Reshaping a minibinder against an archaeal nitroreductase domain

The target was a nitroreductase domain-containing protein from Archaea: MDVVDAIKIRRAKRAISDRPVEDEKIEALVEAARLSASCNNNQPWRIVIAKGPESLKMVKDGLSKGNVWATRAPVILVVLAKPSDDCQLSDRRDYYLFSTGLAIGQLELRATELGLIAHPIAGFDPLKIKQALGIPEEYVLITLVIVAYYSGDESLMSDKQKAIEPNRPERKPIGENFFLDRWGTPFH

The starting design was a 68-residue minibinder: SYYGFFDESDPNAELYEQLIERFGADGFVMANIAKAKGYSSEDIEALLALSDEEFDAVLDELADDSLQ

Modelled complex:
Amino acid sequence: MDVVDAIKIRRAKRAISDRPVEDEKIEALVEAARLSASCNNNQPWRIVIAKGPESLKMVKDGLSKGNVWATRAPVILVVLAKPSDDCQLSDRRDYYLFSTGLAIGQLELRATELGLIAHPIAGFDPLKIKQALGIPEEYVLITLVIVAYYSGDESLMSDKQKAIEPNRPERKPIGENFFLDRWGTPFH
Amino acid sequence: SYYGFFDESDPNAELYEQLIERFGADGFVMANIAKAKGYSSEDIEALLALSDEEFDAVLDELADDSLQ
């Protein structure tokens, strides 16, 4: 699978399997994130790989009810960064979010190539999860990434979530987000 | 402290903390929706007054907790 195909195929699906993910595939995801670019090569991301029953329970206990589908996950990546570990520029560009986003973006494409779902979520209690896993207060829990095989089992999904699953949500027209040469001139 | 997640100058900051204290992770999600949508203090007080079942139904309607 080439990069273009992985970009086209990638989906944040919820109908996941509880089938274990092979250690070799987890290592491949780690390497994809590890090779990502960062400001001054700071590599600010810190990722806890929750795959044991106790660590998975600690993370799953922090999920909102909208993410109950993720209780089936065999692997959850706890994605953290400390803001001062990356470039903090005078015009308020705090690069820890940007560099970590580059790393997770590469990880998601590698997951797609390996036949896995890598689904980042926002609906969780970050303080509860950090305290359970012994994570220092200064680290921001940016996202949880659900890593699993697809099963098509929708039994833990809401009707709203089932409706989303078949089709990628619509993207804005190119000219709304992309401008040629000047602000507001649509790229096409 | 959850105070670090909301601007203390926000007049609703204490109400957001009450949502989290009562509803946990669901309260945190709802507080962020309320902030993003510009809910009034009265709107947030109405959310706090809901039963657990009513709150869950409102949250299910409003929330999308994932990055598509």

The site consisted mostly of loops. The binder's N-terminal loop and second helix lay against target residues Gly123 to Leu127, and its second and fourth helices met target Lys65. Its C-terminal tail ran past target Pro120 and Ile121 into a basic patch formed by Arg10, Arg11, Arg14 and Arg171. Every structure and binding effect here was computed, not measured.

The first mutant changed phenylalanine 28 to leucine, aspartate 65 to methionine and leucine 67 to methionine, and was predicted to bind worse. The tail lost hydrogen bonds to target Ser64, His119, Pro120 and Ala122, along with packing against Ile121. Binder residue 28 still touched target Pro126, so the tail seemed the likelier cause.

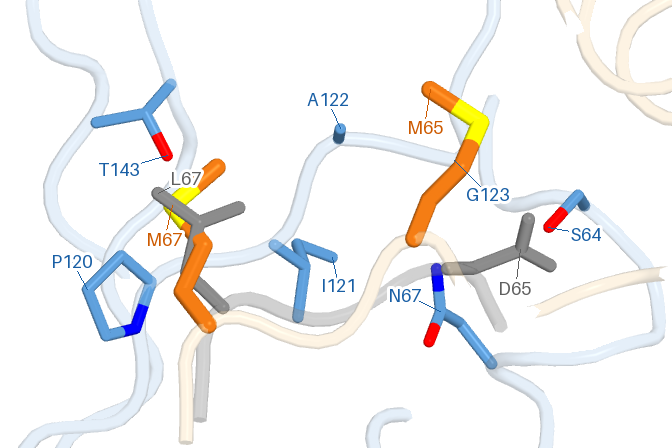
Leucine 67 and aspartate 65 to methionine near target Ser64, Pro120 and Ala122, with old side chains gray, new ones orange and target residues blue. Throughout, dashed lines are the polar contacts of just the one model drawn; the text goes by what most predictions agree on, which may be fewer bonds.

Changing glutamine 68 to aspartate raised predicted affinity. The binder's last residue kept its hydrogen bonds to target Ala12 and Arg171 and added salt bridges to Arg10 and Arg11. A negative side chain plausibly suited this cluster of positive charges, and the mutant became the best design so far.

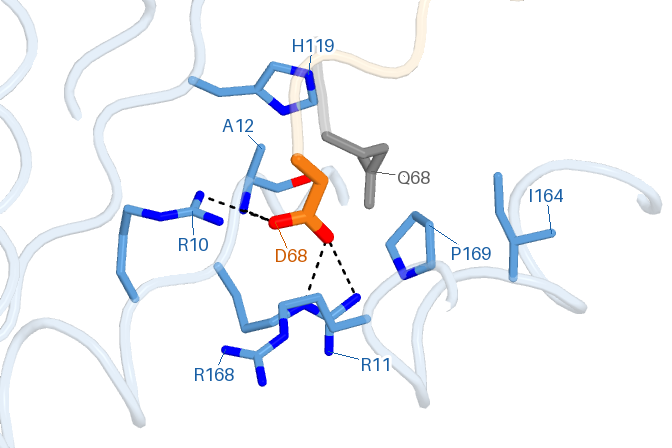
Glutamine 68 to aspartate beside target Arg10, Arg11 and Ala12.

Tyrosine 2 to arginine, aspartate 56 to glutamine and leucine 67 to isoleucine together left predicted affinity about the same. Binder Tyr2 had only grazed the target in this design, so it had little to lose. Gln56 stayed against target Lys65 without a salt bridge, and Ile67 kept target Pro120 but not Ile121. The set was not adopted.

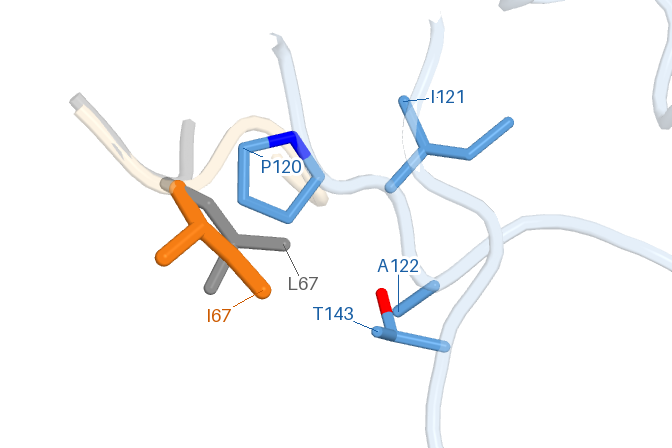
Leucine 67 to isoleucine near target Pro120 and Ile121.

With phenylalanine 5 changed to asparagine, predicted affinity was lower. The ring had rested on target Pro126 and Leu127, whereas the smaller, polar amide found no stable partner. The N-terminal loop had probably lost a useful hydrophobic contact.

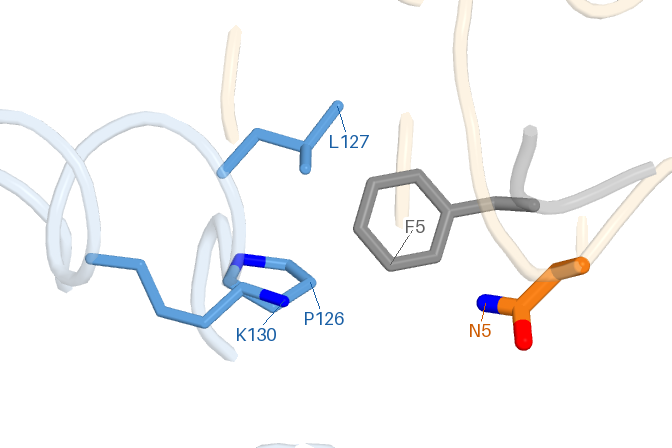
Phenylalanine 5 to asparagine near target Pro126, Leu127 and Lys130.

A mutant combining valine 29 to proline, aspartate 60 to histidine and glutamate 61 to arginine was predicted to bind far worse, and could not be placed reliably on the target. Proline may have disrupted the second helix where Val29 met target Gly123. Removing two acids near target Lys160 could also have hurt.

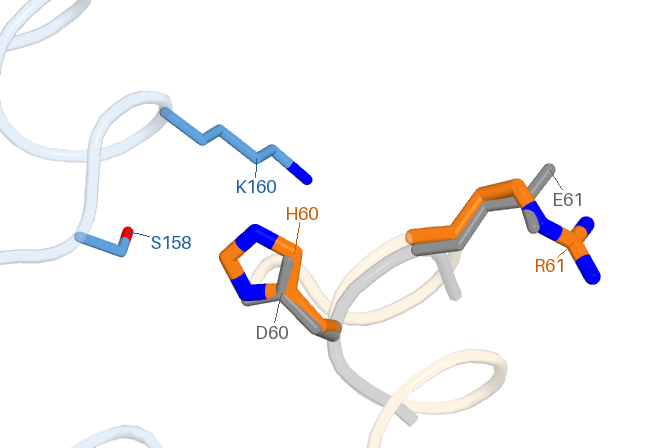
Aspartate 60 to histidine and glutamate 61 to arginine near target Ser158 and Lys160.

Serine 66 to asparagine made no appreciable difference to predicted binding and was set aside. Both small polar residues only brushed target Arg14 and Pro169 from the tail, with asparagine also skimming Ile164.

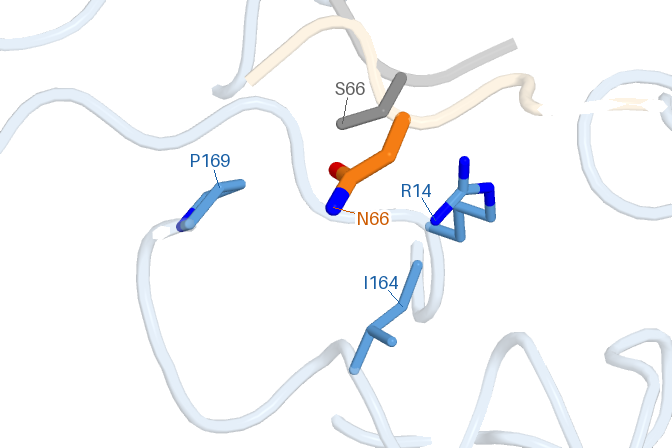
Serine 66 to asparagine near target Arg14, Ile164 and Pro169.

Together, aspartate 65 to glutamate, serine 66 to asparagine and leucine 67 to isoleucine were expected to enhance affinity. Binder Glu65 kept the hydrogen bond to target Asn67, reached the backbone of Ala122 and Gly123, and lay against Ile121 and Ala122, while its own backbone bonded to Arg14. Binder Asn66 settled against target Ile164, and Ile67 preserved leucine's contacts. Glutamate's extra reach may have helped, though it was not tested alone. All three were carried forward.

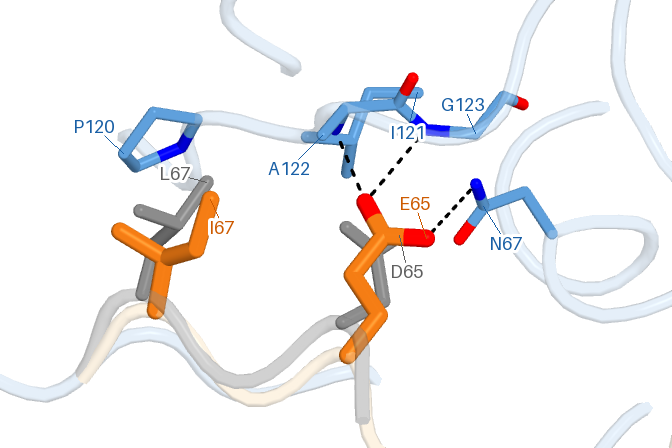
Aspartate 65 to glutamate and leucine 67 to isoleucine beside target Asn67 and Pro120 to Gly123.

The next mutant, with tyrosine 3 to leucine, alanine 25 to asparagine and asparagine 66 to serine, had lower predicted affinity. Asn25 gained hydrogen bonds to target Lys128 and the backbone of Asp61 to Leu63, but gave up alanine's fit against Ser64 and Phe124. Binder residues 65 and 66 lost contacts too, and the new bonds apparently did not compensate.

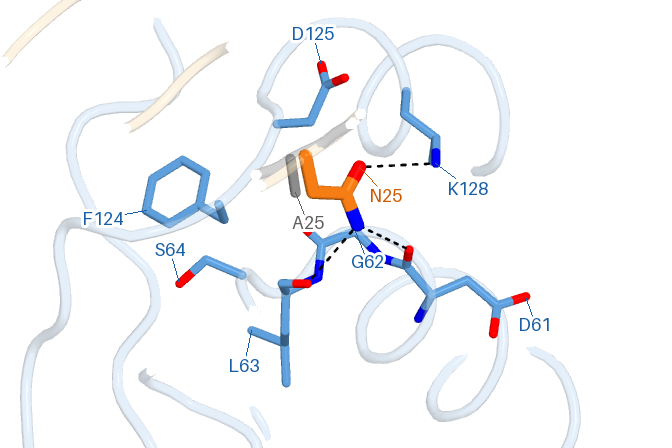
Alanine 25 to asparagine among target Asp61 to Ser64, Phe124 and Lys128.

Reverting aspartate 68 to glutamine was expected to reduce affinity sharply. The salt bridges to target Arg10 and Arg11 vanished, as did the hydrogen bond to Ala12, and binder Glu65 lost part of its hold. This single substitution suggested that the terminal acid steadied more of the tail than its own position.

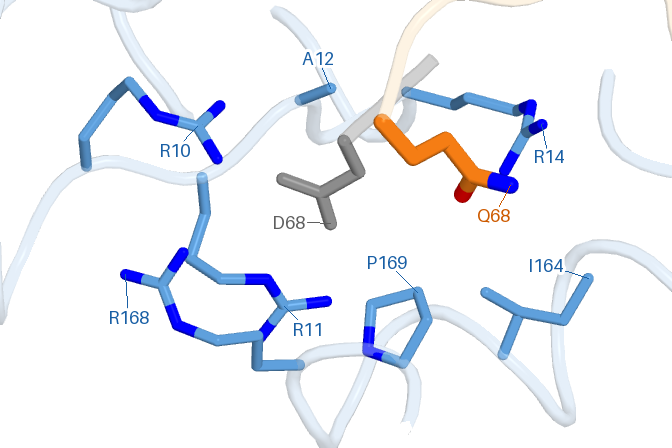
Aspartate 68 to glutamine beside target Arg10, Arg11 and Arg14.

Changing tyrosine 2 to lysine, alanine 25 to histidine and asparagine 66 to methionine gave much lower predicted affinity and no dependable bound structure. Ala25 had nestled against target Ser64, Phe124 and Asp125, where a histidine ring may not have fitted, although the other substitutions could have contributed.

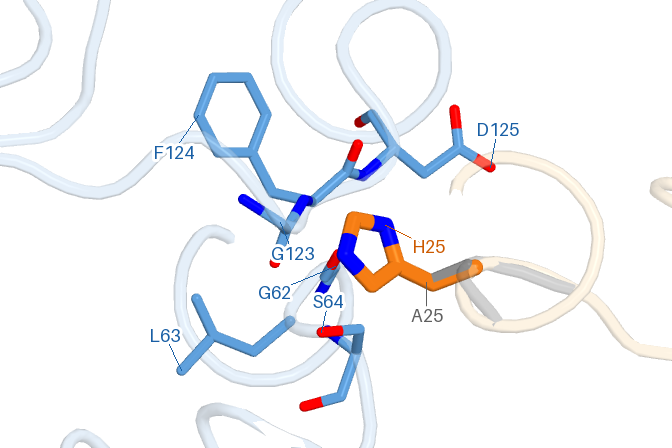
Alanine 25 to histidine near target Ser64, Phe124 and Asp125, with the two designs superimposed.

Aspartate 60 to phenylalanine, asparagine 66 to serine and isoleucine 67 to methionine produced a mutant predicted to bind worse. Phe60 found target Lys65 and Gly66, and Met67 reached target Ala122. However, binder Glu65 lost its packing and residue 66 left target Ile164, which perhaps outweighed those gains.

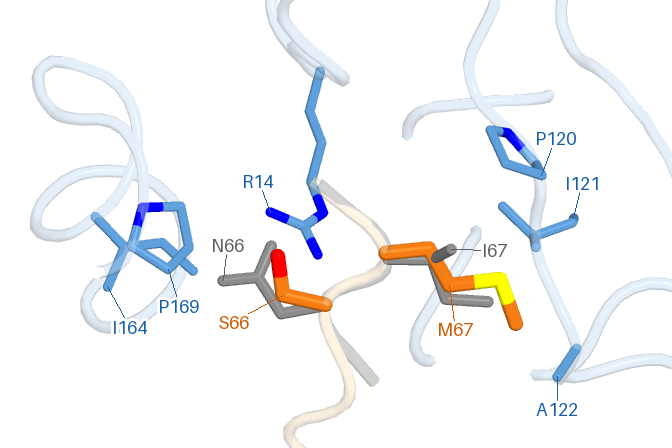
Isoleucine 67 to methionine and asparagine 66 to serine near target Pro120, Ala122 and Ile164.

On its own, aspartate 56 to glutamine left predicted affinity essentially unchanged and was not kept. This fourth-helix residue still leaned on target Lys65 after losing its charge, so the salt bridge seemed dispensable.

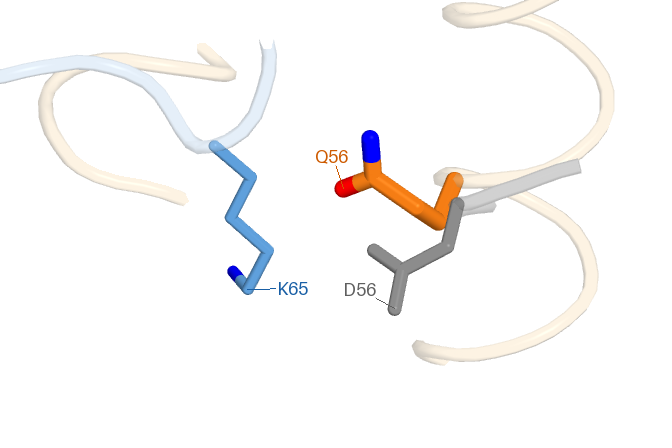
Aspartate 56 to glutamine beside target Lys65.

The combination of alanine 63 to aspartate, glutamate 65 to leucine and aspartate 68 to glutamate was predicted to bind about as well as the best design so far, which stayed in place. Glu68 formed a salt bridge with target Arg14 instead of Arg10 and Arg11, and Asp63 touched target Lys160. Leu65 lost nearly all of glutamate's interactions, so the contacts did not readily explain the even result.

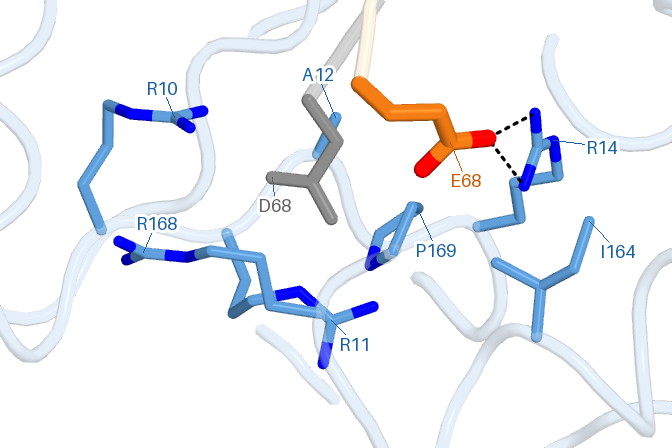
Aspartate 68 to glutamate among target Arg10, Arg11 and Arg14.

Tyrosine 2 to phenylalanine, aspartate 26 to glutamate and aspartate 56 to serine lowered predicted affinity greatly. Phe2 lacked the hydroxyl for bonding to target Asp125, while target Lys65 lost both salt bridges and a hydrogen bond to its backbone. Since removing the charge at binder position 56 alone had been tolerated, loosening both partners of this lysine may have been too much.

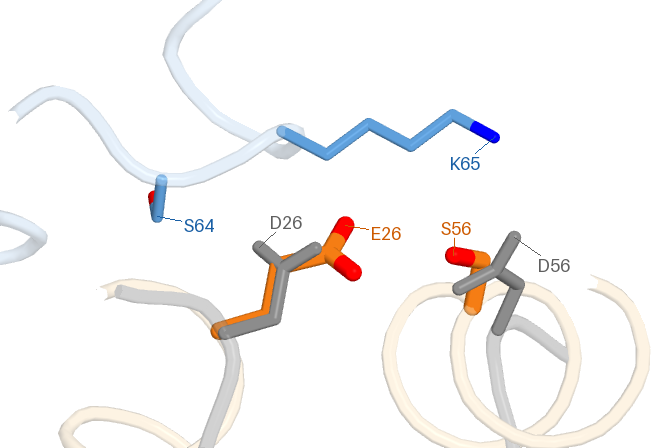
Aspartate 26 to glutamate and aspartate 56 to serine beside target Ser64 and Lys65.

A mutant carrying tyrosine 2 to arginine, phenylalanine 5 to asparagine and phenylalanine 28 to alanine was predicted to bind better, and became the best design so far. Phe5 had no longer held a steady contact, whereas Asn5 lay against target Pro126, Val140 and Leu141 and hydrogen-bonded to Lys130 and the Leu141 backbone. Arg2 disengaged, Ala28 left target Pro126, and binder Asp60 took over Asp26's salt bridge to target Lys65. Asparagine alone had lowered predicted affinity earlier, so removing the other two rings may have let the loop settle differently.

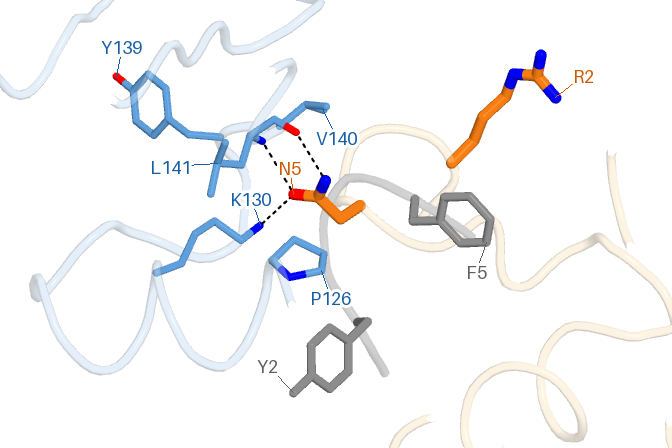
Phenylalanine 5 to asparagine and tyrosine 2 to arginine, in superimposed designs, with target Pro126, Lys130, Val140 and Leu141.

Glycine 24 to lysine, alanine 25 to histidine and leucine 59 to aspartate were expected to reduce affinity severely, and no trustworthy complex emerged. Crowding at position 25 was again a possible cause, as were losing a flexible glycine before the second helix and losing Leu59's contact with target Lys65.

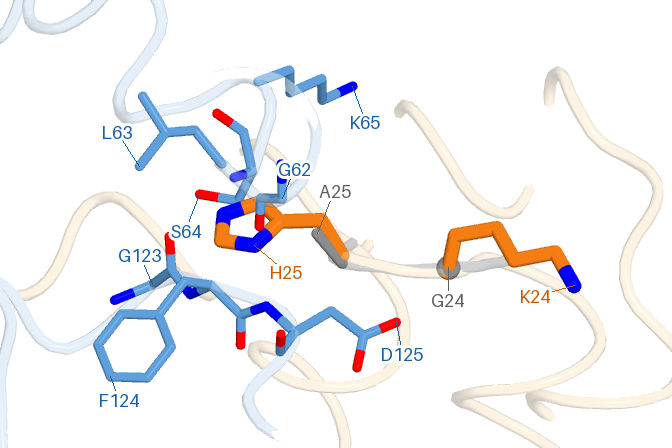
Alanine 25 to histidine and glycine 24 to lysine near target Leu63, Phe124 and Asp125, with the two designs superimposed.

With tyrosine 3 to glutamine, alanine 25 to valine and aspartate 68 to phenylalanine, predicted affinity was far lower and the binder's placement uncertain. Tyr3 had made only glancing contacts. Likelier causes were the branched valine in alanine's snug space and an uncharged ring among the target's arginines.

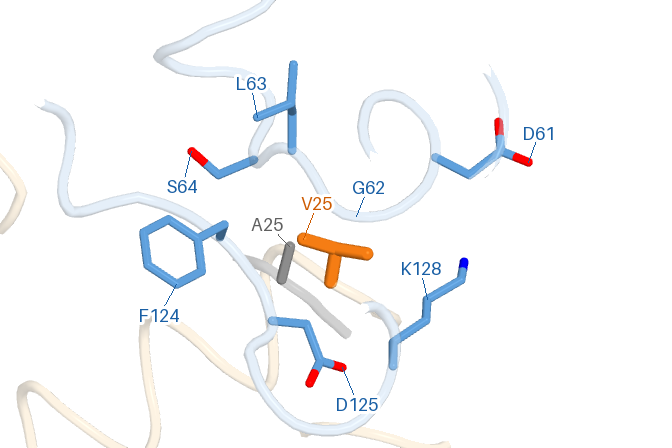
Alanine 25 to valine near target Leu63, Ser64, Phe124 and Asp125.

The best design overall carried Arg2, Asn5, Ala28, Glu65, Asn66, Ile67 and Asp68, and was predicted to bind far better than the start, with a confidently modelled interface: SRYGNFDESDPNAELYEQLIERFGADGAVMANIAKAKGYSSEDIEALLALSDEEFDAVLDELADENID

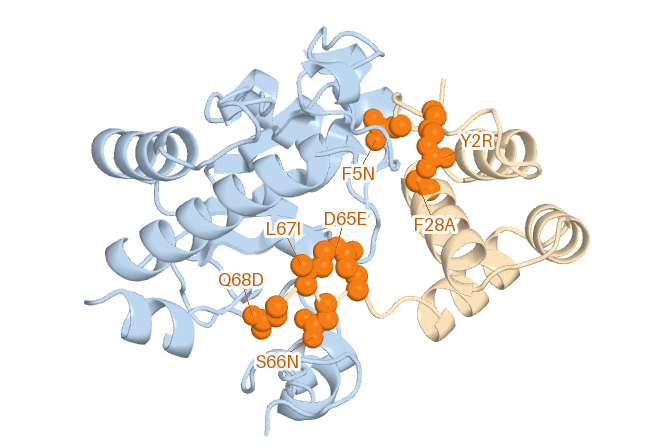
The final complex, with the target pale blue, the binder pale orange and side chains that differ from the start as orange spheres.

The predictions most clearly favored an acid at binder position 68, facing the target's arginines. Aspartate beat glutamine in both direct comparisons, and glutamate was tolerated in combination. Elsewhere in the tail they favored Glu65, Asn66 and Ile67 as a set, offering hydrogen bonds to the target's backbone and a branched hydrophobic side chain for its Pro120 and Ile121. Neither mutant with methionine at 67 fared well.

Beyond the tail, the predictions favored a small alanine at 25 against target Phe124, and aspartates at 26, 56 and 60 around target Lys65, though not every salt bridge was needed. Asparagine at 5 was favored only alongside Arg2 and Ala28. The changes to avoid, each inferred from combined substitutions, were larger residues at 25, proline in the second helix and stripping target Lys65 of all its salt bridges.